Substitutions in a minibinder against an SMI1/KNR4 family protein

The target is an SMI1/KNR4 family protein from Brevibacillus.

Target sequence: MNDSLVASILKGLKDRLDENNSMAVQLDKGVVYRAVFTFNPPATEQEVVQFENELTVRLPADFRSFLLLHNGAQLFQDEKAGGGYKLLSLERIKDRYYKFKDMPKNLLPVSRNNGDYFFIDADRVRRGSRNYLVRFDHEDDLCDVNLNFETWLDRLIISQGAAFWEWE

Starting binder sequence: MPSSSLEEIRELARLLGENLSPAKRELIIMNLYDLIEDNEEMLKETGDSSYEERIKILKKLLKKFKKLEKKEEKKR

Co-folded model of the target and the binder:
């Protein structure tokens, strides 16, 4: 997809960050923390194609657009406590994919937060579904997120890192 | 809402007693690797020894889950 919204979503976020790639975030009960953001250098087109060929998958256009801007990132990391959301680089995705031996083979691990893993369901991508994200919680089974990557990212940023998928 | 690191460690310890599917156990093992890496980064950045204590606990939990993984693989 040539018109992915990822670049504009990221610009909106980056415009709010200070010189240390951080911003104040308000949590429940009036707690405030300083969230830090890290954006890796872009993946090359060749790196993306090599990944797709090795794993025999096609990445959705919006996630591919993200990788060509940043080969991984860390979002909403508490400056003192750590945590937040890690968007995995191609190399890390491959590492986790091969380490998950009992997870369905169509699920590509792409993000993690607080024990949750988010996956791209490659079968849904192949079928043309825009709602290809799935999450797995170590307390629960695999659950549909019913979003694509760019919509998930946008809502994560708007909610300031809240687990908005749990709101309904 | 970020969860406390201690609360997550307590929950992971509780899960040792549960009858877990292979996929769920693998996710827990991956989360333990991830938590160890995260706490190692924070120890390096802050120098706060509380991260050192968390890493020790997480490594003990990781060993226990990996031992269970091998035991369950032999049953299959």

All structures here are predicted, and every statement about binding rests on computed assessments of the interface rather than on experiment.

The first design carries p.Ser3Asn, in the binder's N-terminal loop, where serine makes no lasting contact with the target. It ranks level with the starting sequence, which remains the baseline. Asn3 only grazes target Ala81 and Asn114, probably too lightly to matter.

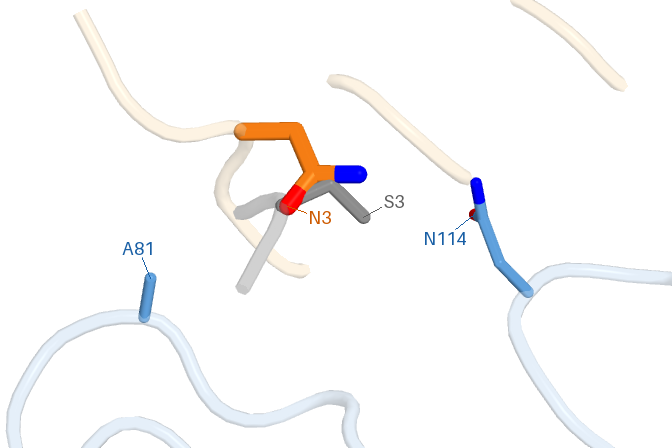
The p.Ser3Asn site near target Ala81 and Asn114, with the old binder overlaid on the new pose, the old side chain gray, the new one orange and target residues blue. Each close-up shows one of several predicted models, with close polar atoms joined by dashes; some don't hold up in repeat predictions, and the text doesn't count them.

In helix 2, p.Leu27Phe replaces a leucine that rests against target Tyr117, Phe136, Asp137 and His138. The modelled interface is essentially unchanged, and leucine stays. The ring reaches target Gly115 but gives up His138, apparently trading one packing contact for another.

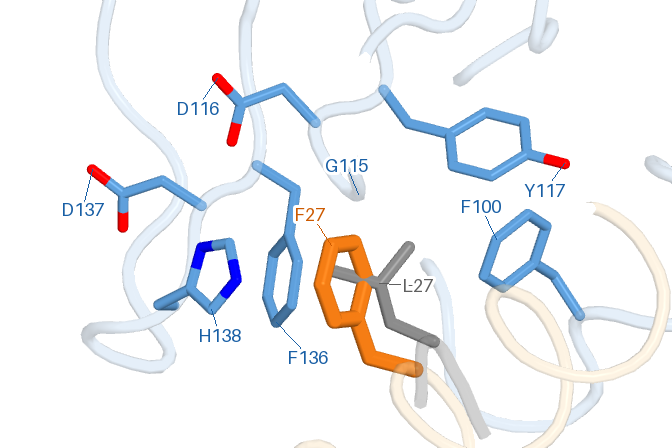
The p.Leu27Phe site with target Gly115, Tyr117, Phe136, Asp137 and His138.

At the binder's C terminus, p.Arg76Lys alters an arginine that forms a salt bridge with target Asp102. The design scores much like the baseline and is not adopted. Lysine finds no steady partner, which suggests that this terminal bridge contributes little.

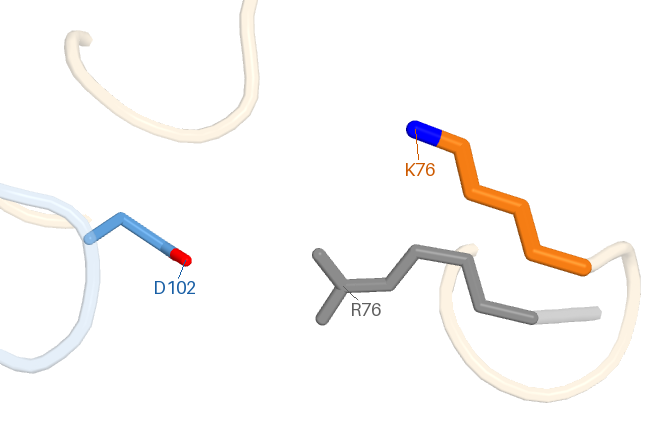
The p.Arg76Lys site with target Asp102.

The substitution p.Asn31Val changes a helix 2 residue that lies against target Gly115 and hydrogen-bonds to its backbone. The modelled interface improves, and this design becomes the baseline. Val31 packs against both Gly115 and Tyr117 of the target. Helix 1 also engages, with binder Glu8 meeting target Asn114 and Gly115, and binder Glu11 meeting target His138. A compact nonpolar group seems to suit the surface beside the tyrosine ring better than an amide does.

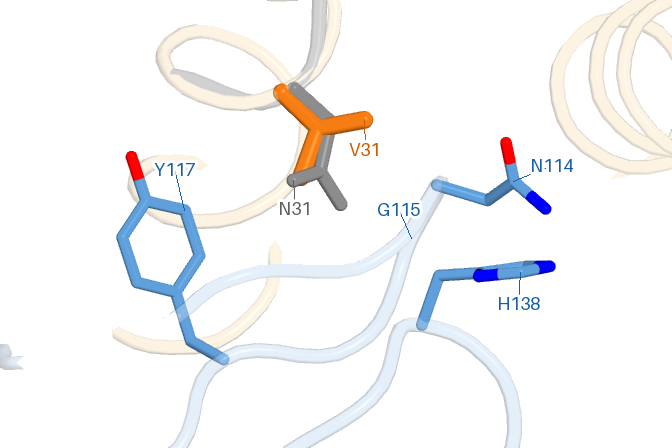
The p.Asn31Val site with target Asn114, Gly115, Tyr117 and His138.

In helix 1, p.Leu12Arg replaces a leucine in contact with target His138. This design underperforms in silico and is discarded. Arg12 has no stable target contact, and the interactions just gained by binder Glu8 and Glu11 largely disappear. The long, charged side chain may disturb how helix 1 sits against the target.

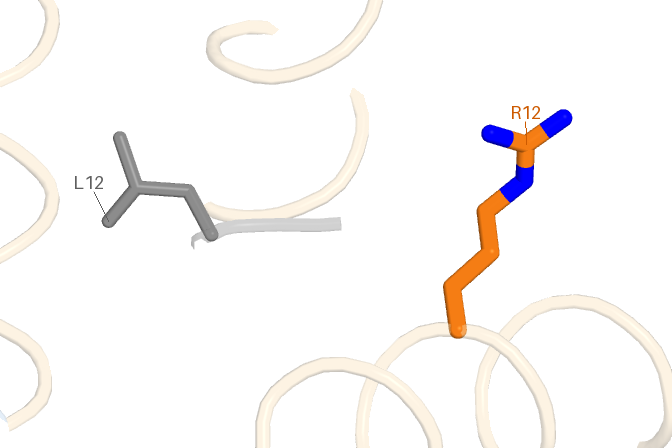
The p.Leu12Arg site, with the old binder overlaid on the new pose and no target residue near enough to be drawn.

Further along helix 2, p.Glu41Ile removes a glutamate that pairs with target Lys86. The result ranks worse, so glutamate is retained. Ile41 makes no persistent contact, and the likely cost is the loss of a complementary charge beside the lysine.

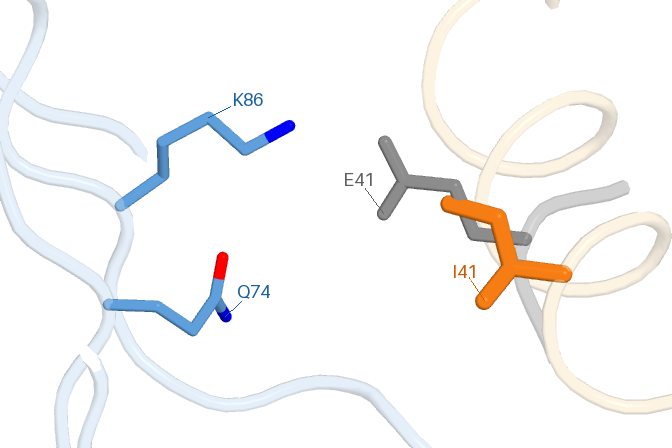
The p.Glu41Ile site with target Gln74 and Lys86.

The next design is p.Leu35Gln + p.Arg76Lys. Leu35, in helix 2, only brushes target Asn114, while Arg76 bridges to target Asp102. The ranking holds steady, and neither substitution is kept. Gln35 brushes the same asparagine and Lys76 again loses the bridge, consistent with both positions being peripheral.

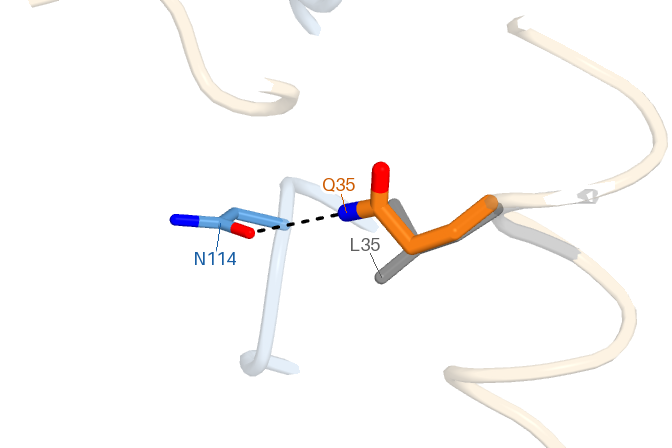
The p.Leu35Gln site with target Asn114.

The pair p.Glu8Gln + p.Asp38Glu spans helices 1 and 2. Glu8 packs against target Asn114 and hydrogen-bonds to His138 and the Gly115 backbone; Asp38 forms salt bridges with target Lys86 and Arg112. The design is comparable by the score, leaving the baseline in place. Gln8 packs against and hydrogen-bonds to Asn114, whereas Glu38 keeps only the Arg112 bridge. Binder Glu41 also loses its bridge to Lys86, so that pairing is not indispensable in every setting. The separate effects of the two substitutions are unresolved.

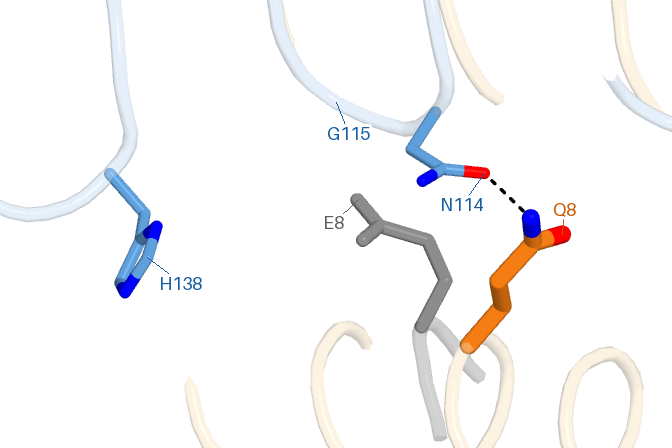
The p.Glu8Gln site with target Asn114, Gly115 and His138.

In p.Glu11Phe + p.Arg76Lys, the helix 1 glutamate being replaced lies against target His138 and the like-charged Glu139, and the arginine is the partner of target Asp102. The modelled interface deteriorates, and the pair is rejected. Phe11 packs against target Asn114 and His138, while Lys76 makes no steady contact. Because p.Arg76Lys alone was neutral on the starting sequence, phenylalanine is the more likely cause. A bulky ring may fit this polar edge poorly, although the contacts do not establish why.

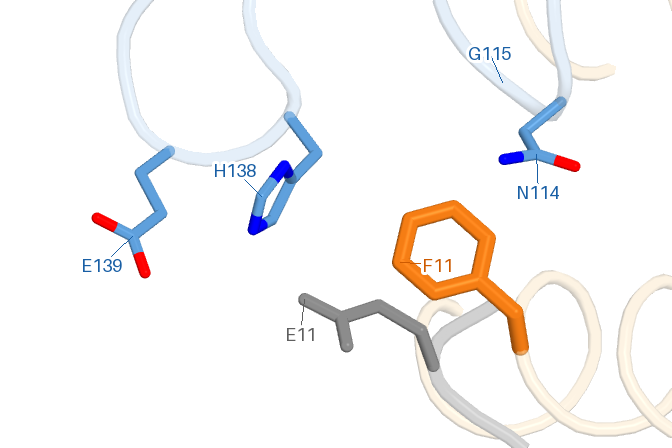
The p.Glu11Phe site with target Asn114, Gly115, His138 and Glu139.

The substitution p.Leu27Phe returns on the Val31 baseline, where leucine contacts target Phe100, Tyr117, Phe136 and Asp137. It ranks about equally and is not carried forward. Phe27 preserves these contacts and adds target Gly115 and His138. The site evidently has room for a ring, but broader contact brings no predicted gain.

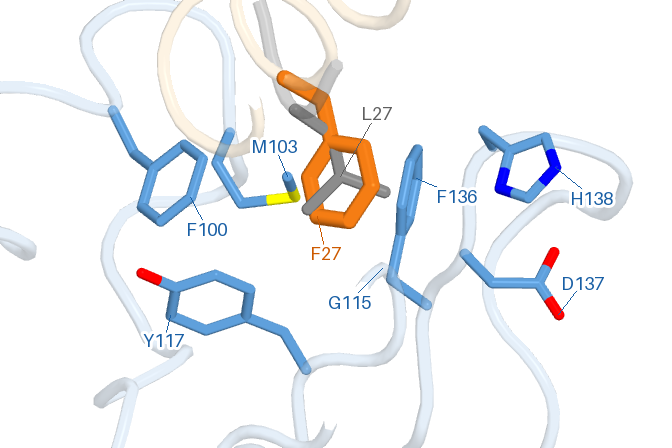
The p.Leu27Phe site with target Phe100, Gly115, Tyr117, Phe136, Asp137 and His138.

The design p.Val31Thr + p.Arg76Phe alters the valine packed against target Gly115 and Tyr117, together with the arginine paired with target Asp102. It is inferior by the score and is set aside. Thr31 merely skims target Arg112, Asn114 and Tyr117, and Phe76 has no lasting partner. Exchanging a methyl group for a hydroxyl plausibly weakens the nonpolar packing at position 31, but neither substitution is tested alone.

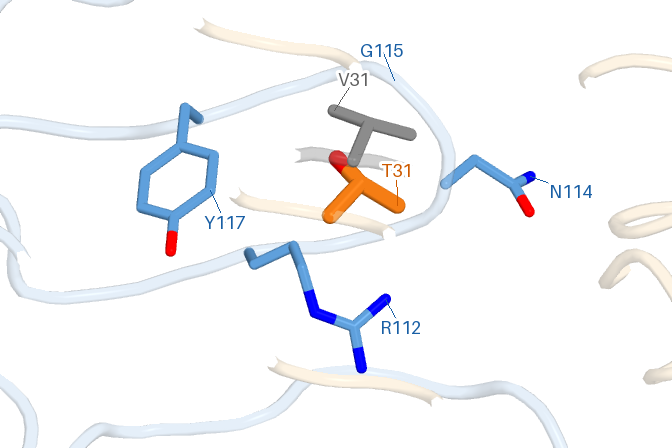
The p.Val31Thr site with target Arg112, Asn114, Gly115 and Tyr117.

With p.Glu8Ile, helix 1 gives up the glutamate that touches target Asn114 and hydrogen-bonds to Gly115 and His138. The design outperforms the baseline in silico and replaces it. Ile8 packs against Asn114 and His138, and binder Glu11 now hydrogen-bonds to that histidine. Nonpolar packing may be worth more here than hydrogen bonds that compete with water, a reading compatible with the lack of gain in the design containing Gln8.

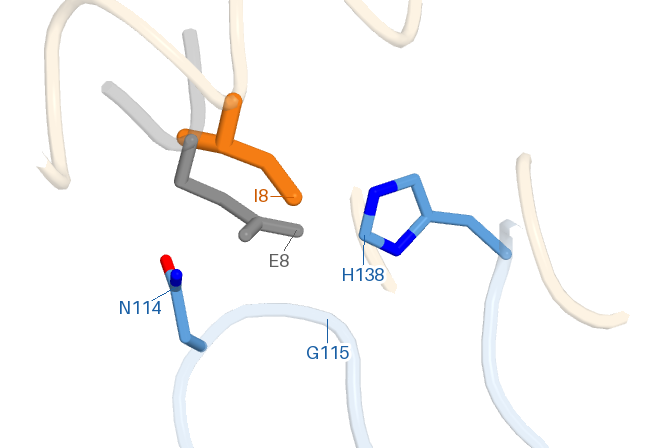
The p.Glu8Ile site with target Asn114, Gly115 and His138.

In the N-terminal loop, p.Ser4Thr changes a serine with no regular target contact. The ranking does not shift appreciably, and serine remains. Thr4 makes only glancing contact with target Asn114, so the added methyl probably has little to pack against.

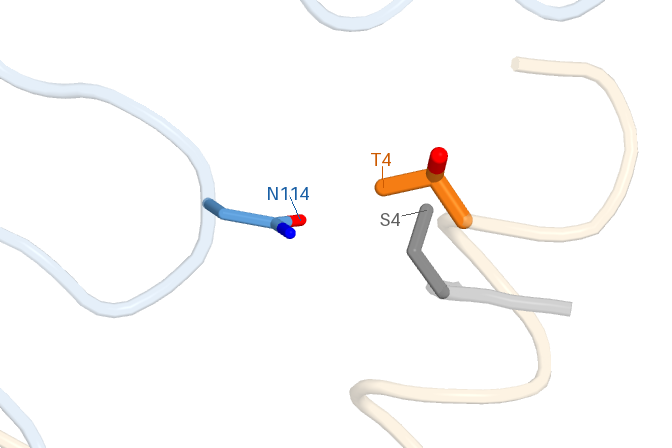
The p.Ser4Thr site with target Asn114.

The substitution p.Leu15Asn replaces another helix 1 leucine that leans on target His138. The modelled interface is about as good as before, and the baseline stands. Asn15 scarcely reaches the histidine, suggesting that packing from position 15 matters less than packing from position 12.

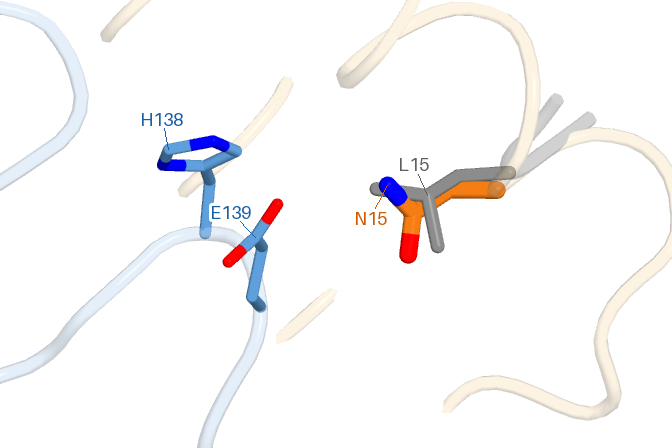
The p.Leu15Asn site with target His138 and Glu139.

The design p.Glu26Asp + p.Tyr51His combines changes in helices 2 and 3. Glu26 lies along target Phe100, Lys101 and Asp102, hydrogen-bonding to the backbone of the latter two despite sharing the charge of Asp102. Tyr51 lightly touches target Lys80 and Ala81. The pair is superior by the score and becomes the baseline. Asp26 retains the backbone bonds and adds a salt bridge to Lys101, while His51 remains marginal. Binder Glu69 also pairs with target Lys101, and binder Met42 packs against target Lys80. Better charge pairing around Lys101 is a plausible explanation, but the gain cannot be assigned to either substitution alone.

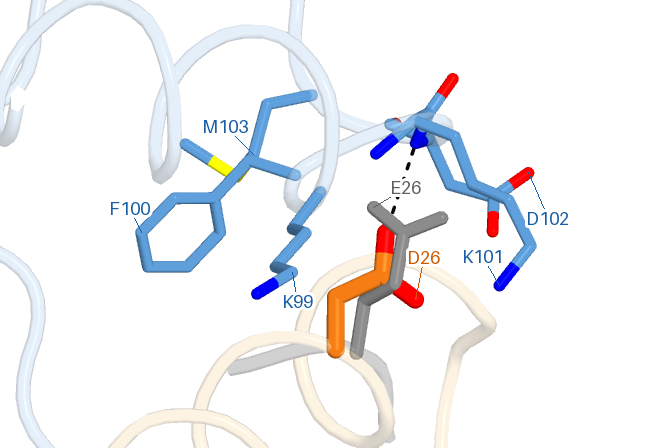
The p.Glu26Asp site with target Phe100, Lys101, Asp102 and Met103.

On this baseline, p.Leu27Tyr replaces the leucine seated among target Phe100, Tyr117, Phe136 and Asp137. The substitution is expected to hurt binding and is not kept. Tyr27 hydrogen-bonds to the backbone of target Gly115 and His138 but loses Phe100, and binder Glu11 and Leu12 lose their hold on His138. Since phenylalanine was tolerated on earlier baselines, the hydroxyl is the likely problem, perhaps because it competes with helix 1 for the space around the histidine.

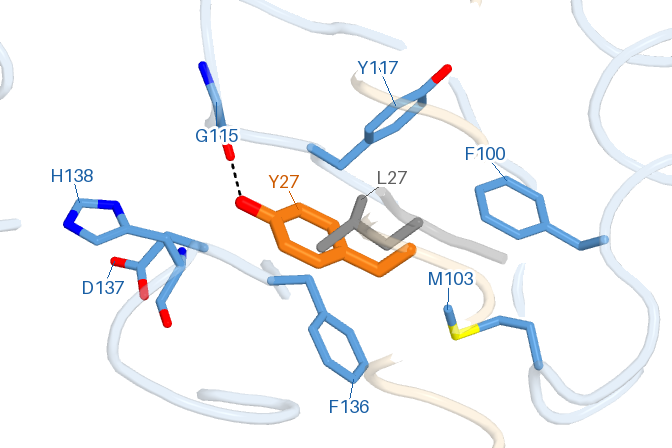
The p.Leu27Tyr site with target Phe100, Gly115, Tyr117, Phe136, Asp137 and His138.

The substitution p.Val31Tyr enlarges the residue resting on target Gly115 and Tyr117. The design ranks worse, and valine is retained. Tyr31 hydrogen-bonds to target Asn114 and packs against it and Gly115, but no longer against Tyr117. Binder Ile8 and Glu11 also lose their interactions with target His138. The ring is probably too large for a site that suits valine.

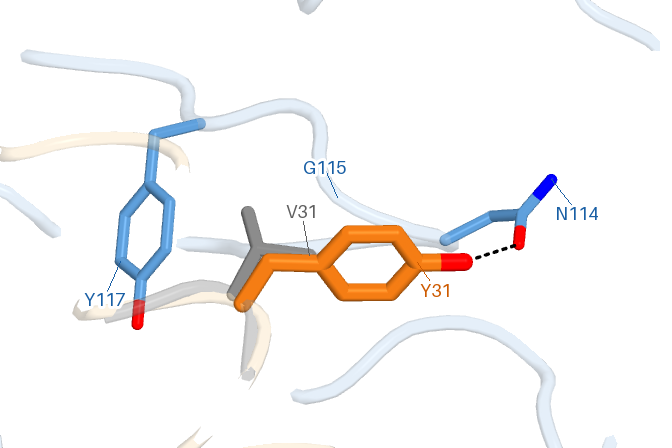
The p.Val31Tyr site with target Asn114, Gly115 and Tyr117.

The best design overall is p.Glu8Ile + p.Glu26Asp + p.Asn31Val + p.Tyr51His. It ranks far better than the starting binder, and its interface is predicted with confidence.

Final binder sequence: MPSSSLEIIRELARLLGENLSPAKRDLIIMVLYDLIEDNEEMLKETGDSSHEERIKILKKLLKKFKKLEKKEEKKR

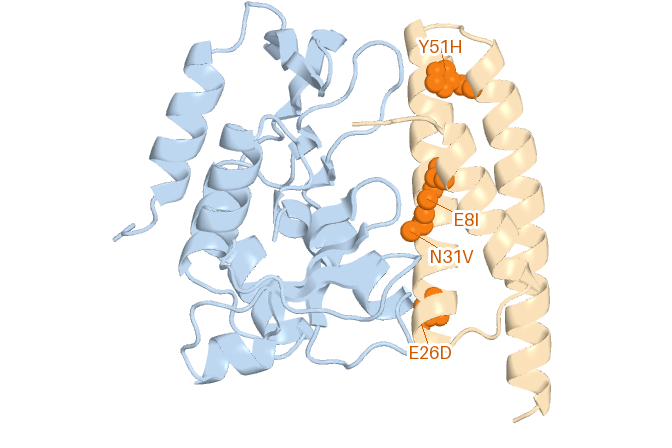
The whole final complex, with the target pale blue, the binder pale orange and side chains that differ from the start as orange spheres.

The predictions favor a binder whose helix 2 lays nonpolar side chains around target Tyr117 and the neighboring Phe100, Gly115 and Phe136. Binder position 27 takes leucine or phenylalanine, position 31 does best with the small, nonpolar valine, and Met30, which was never varied, adds packing. On helix 1, they favor aliphatic residues at positions 8 and 12 against target His138, with glutamate retained at position 11.

Around this core, the modelled interface pairs binder acids with target bases: Asp34, Glu37, Asp38 and Glu41 face the patch formed by Lys86, Arg92, Arg96 and Arg112, while Asp26 and Glu69 meet Lys101. Binder Lys24, also unvaried, hydrogen-bonds to the target backbone around His138. Binder positions 3, 4, 15, 35 and 76 appear tolerant of the polar replacements tried. The predictions argue against tyrosine at 27 or 31, arginine at 12, isoleucine in place of the acid at 41 and, less certainly, threonine at 31 or phenylalanine at 11.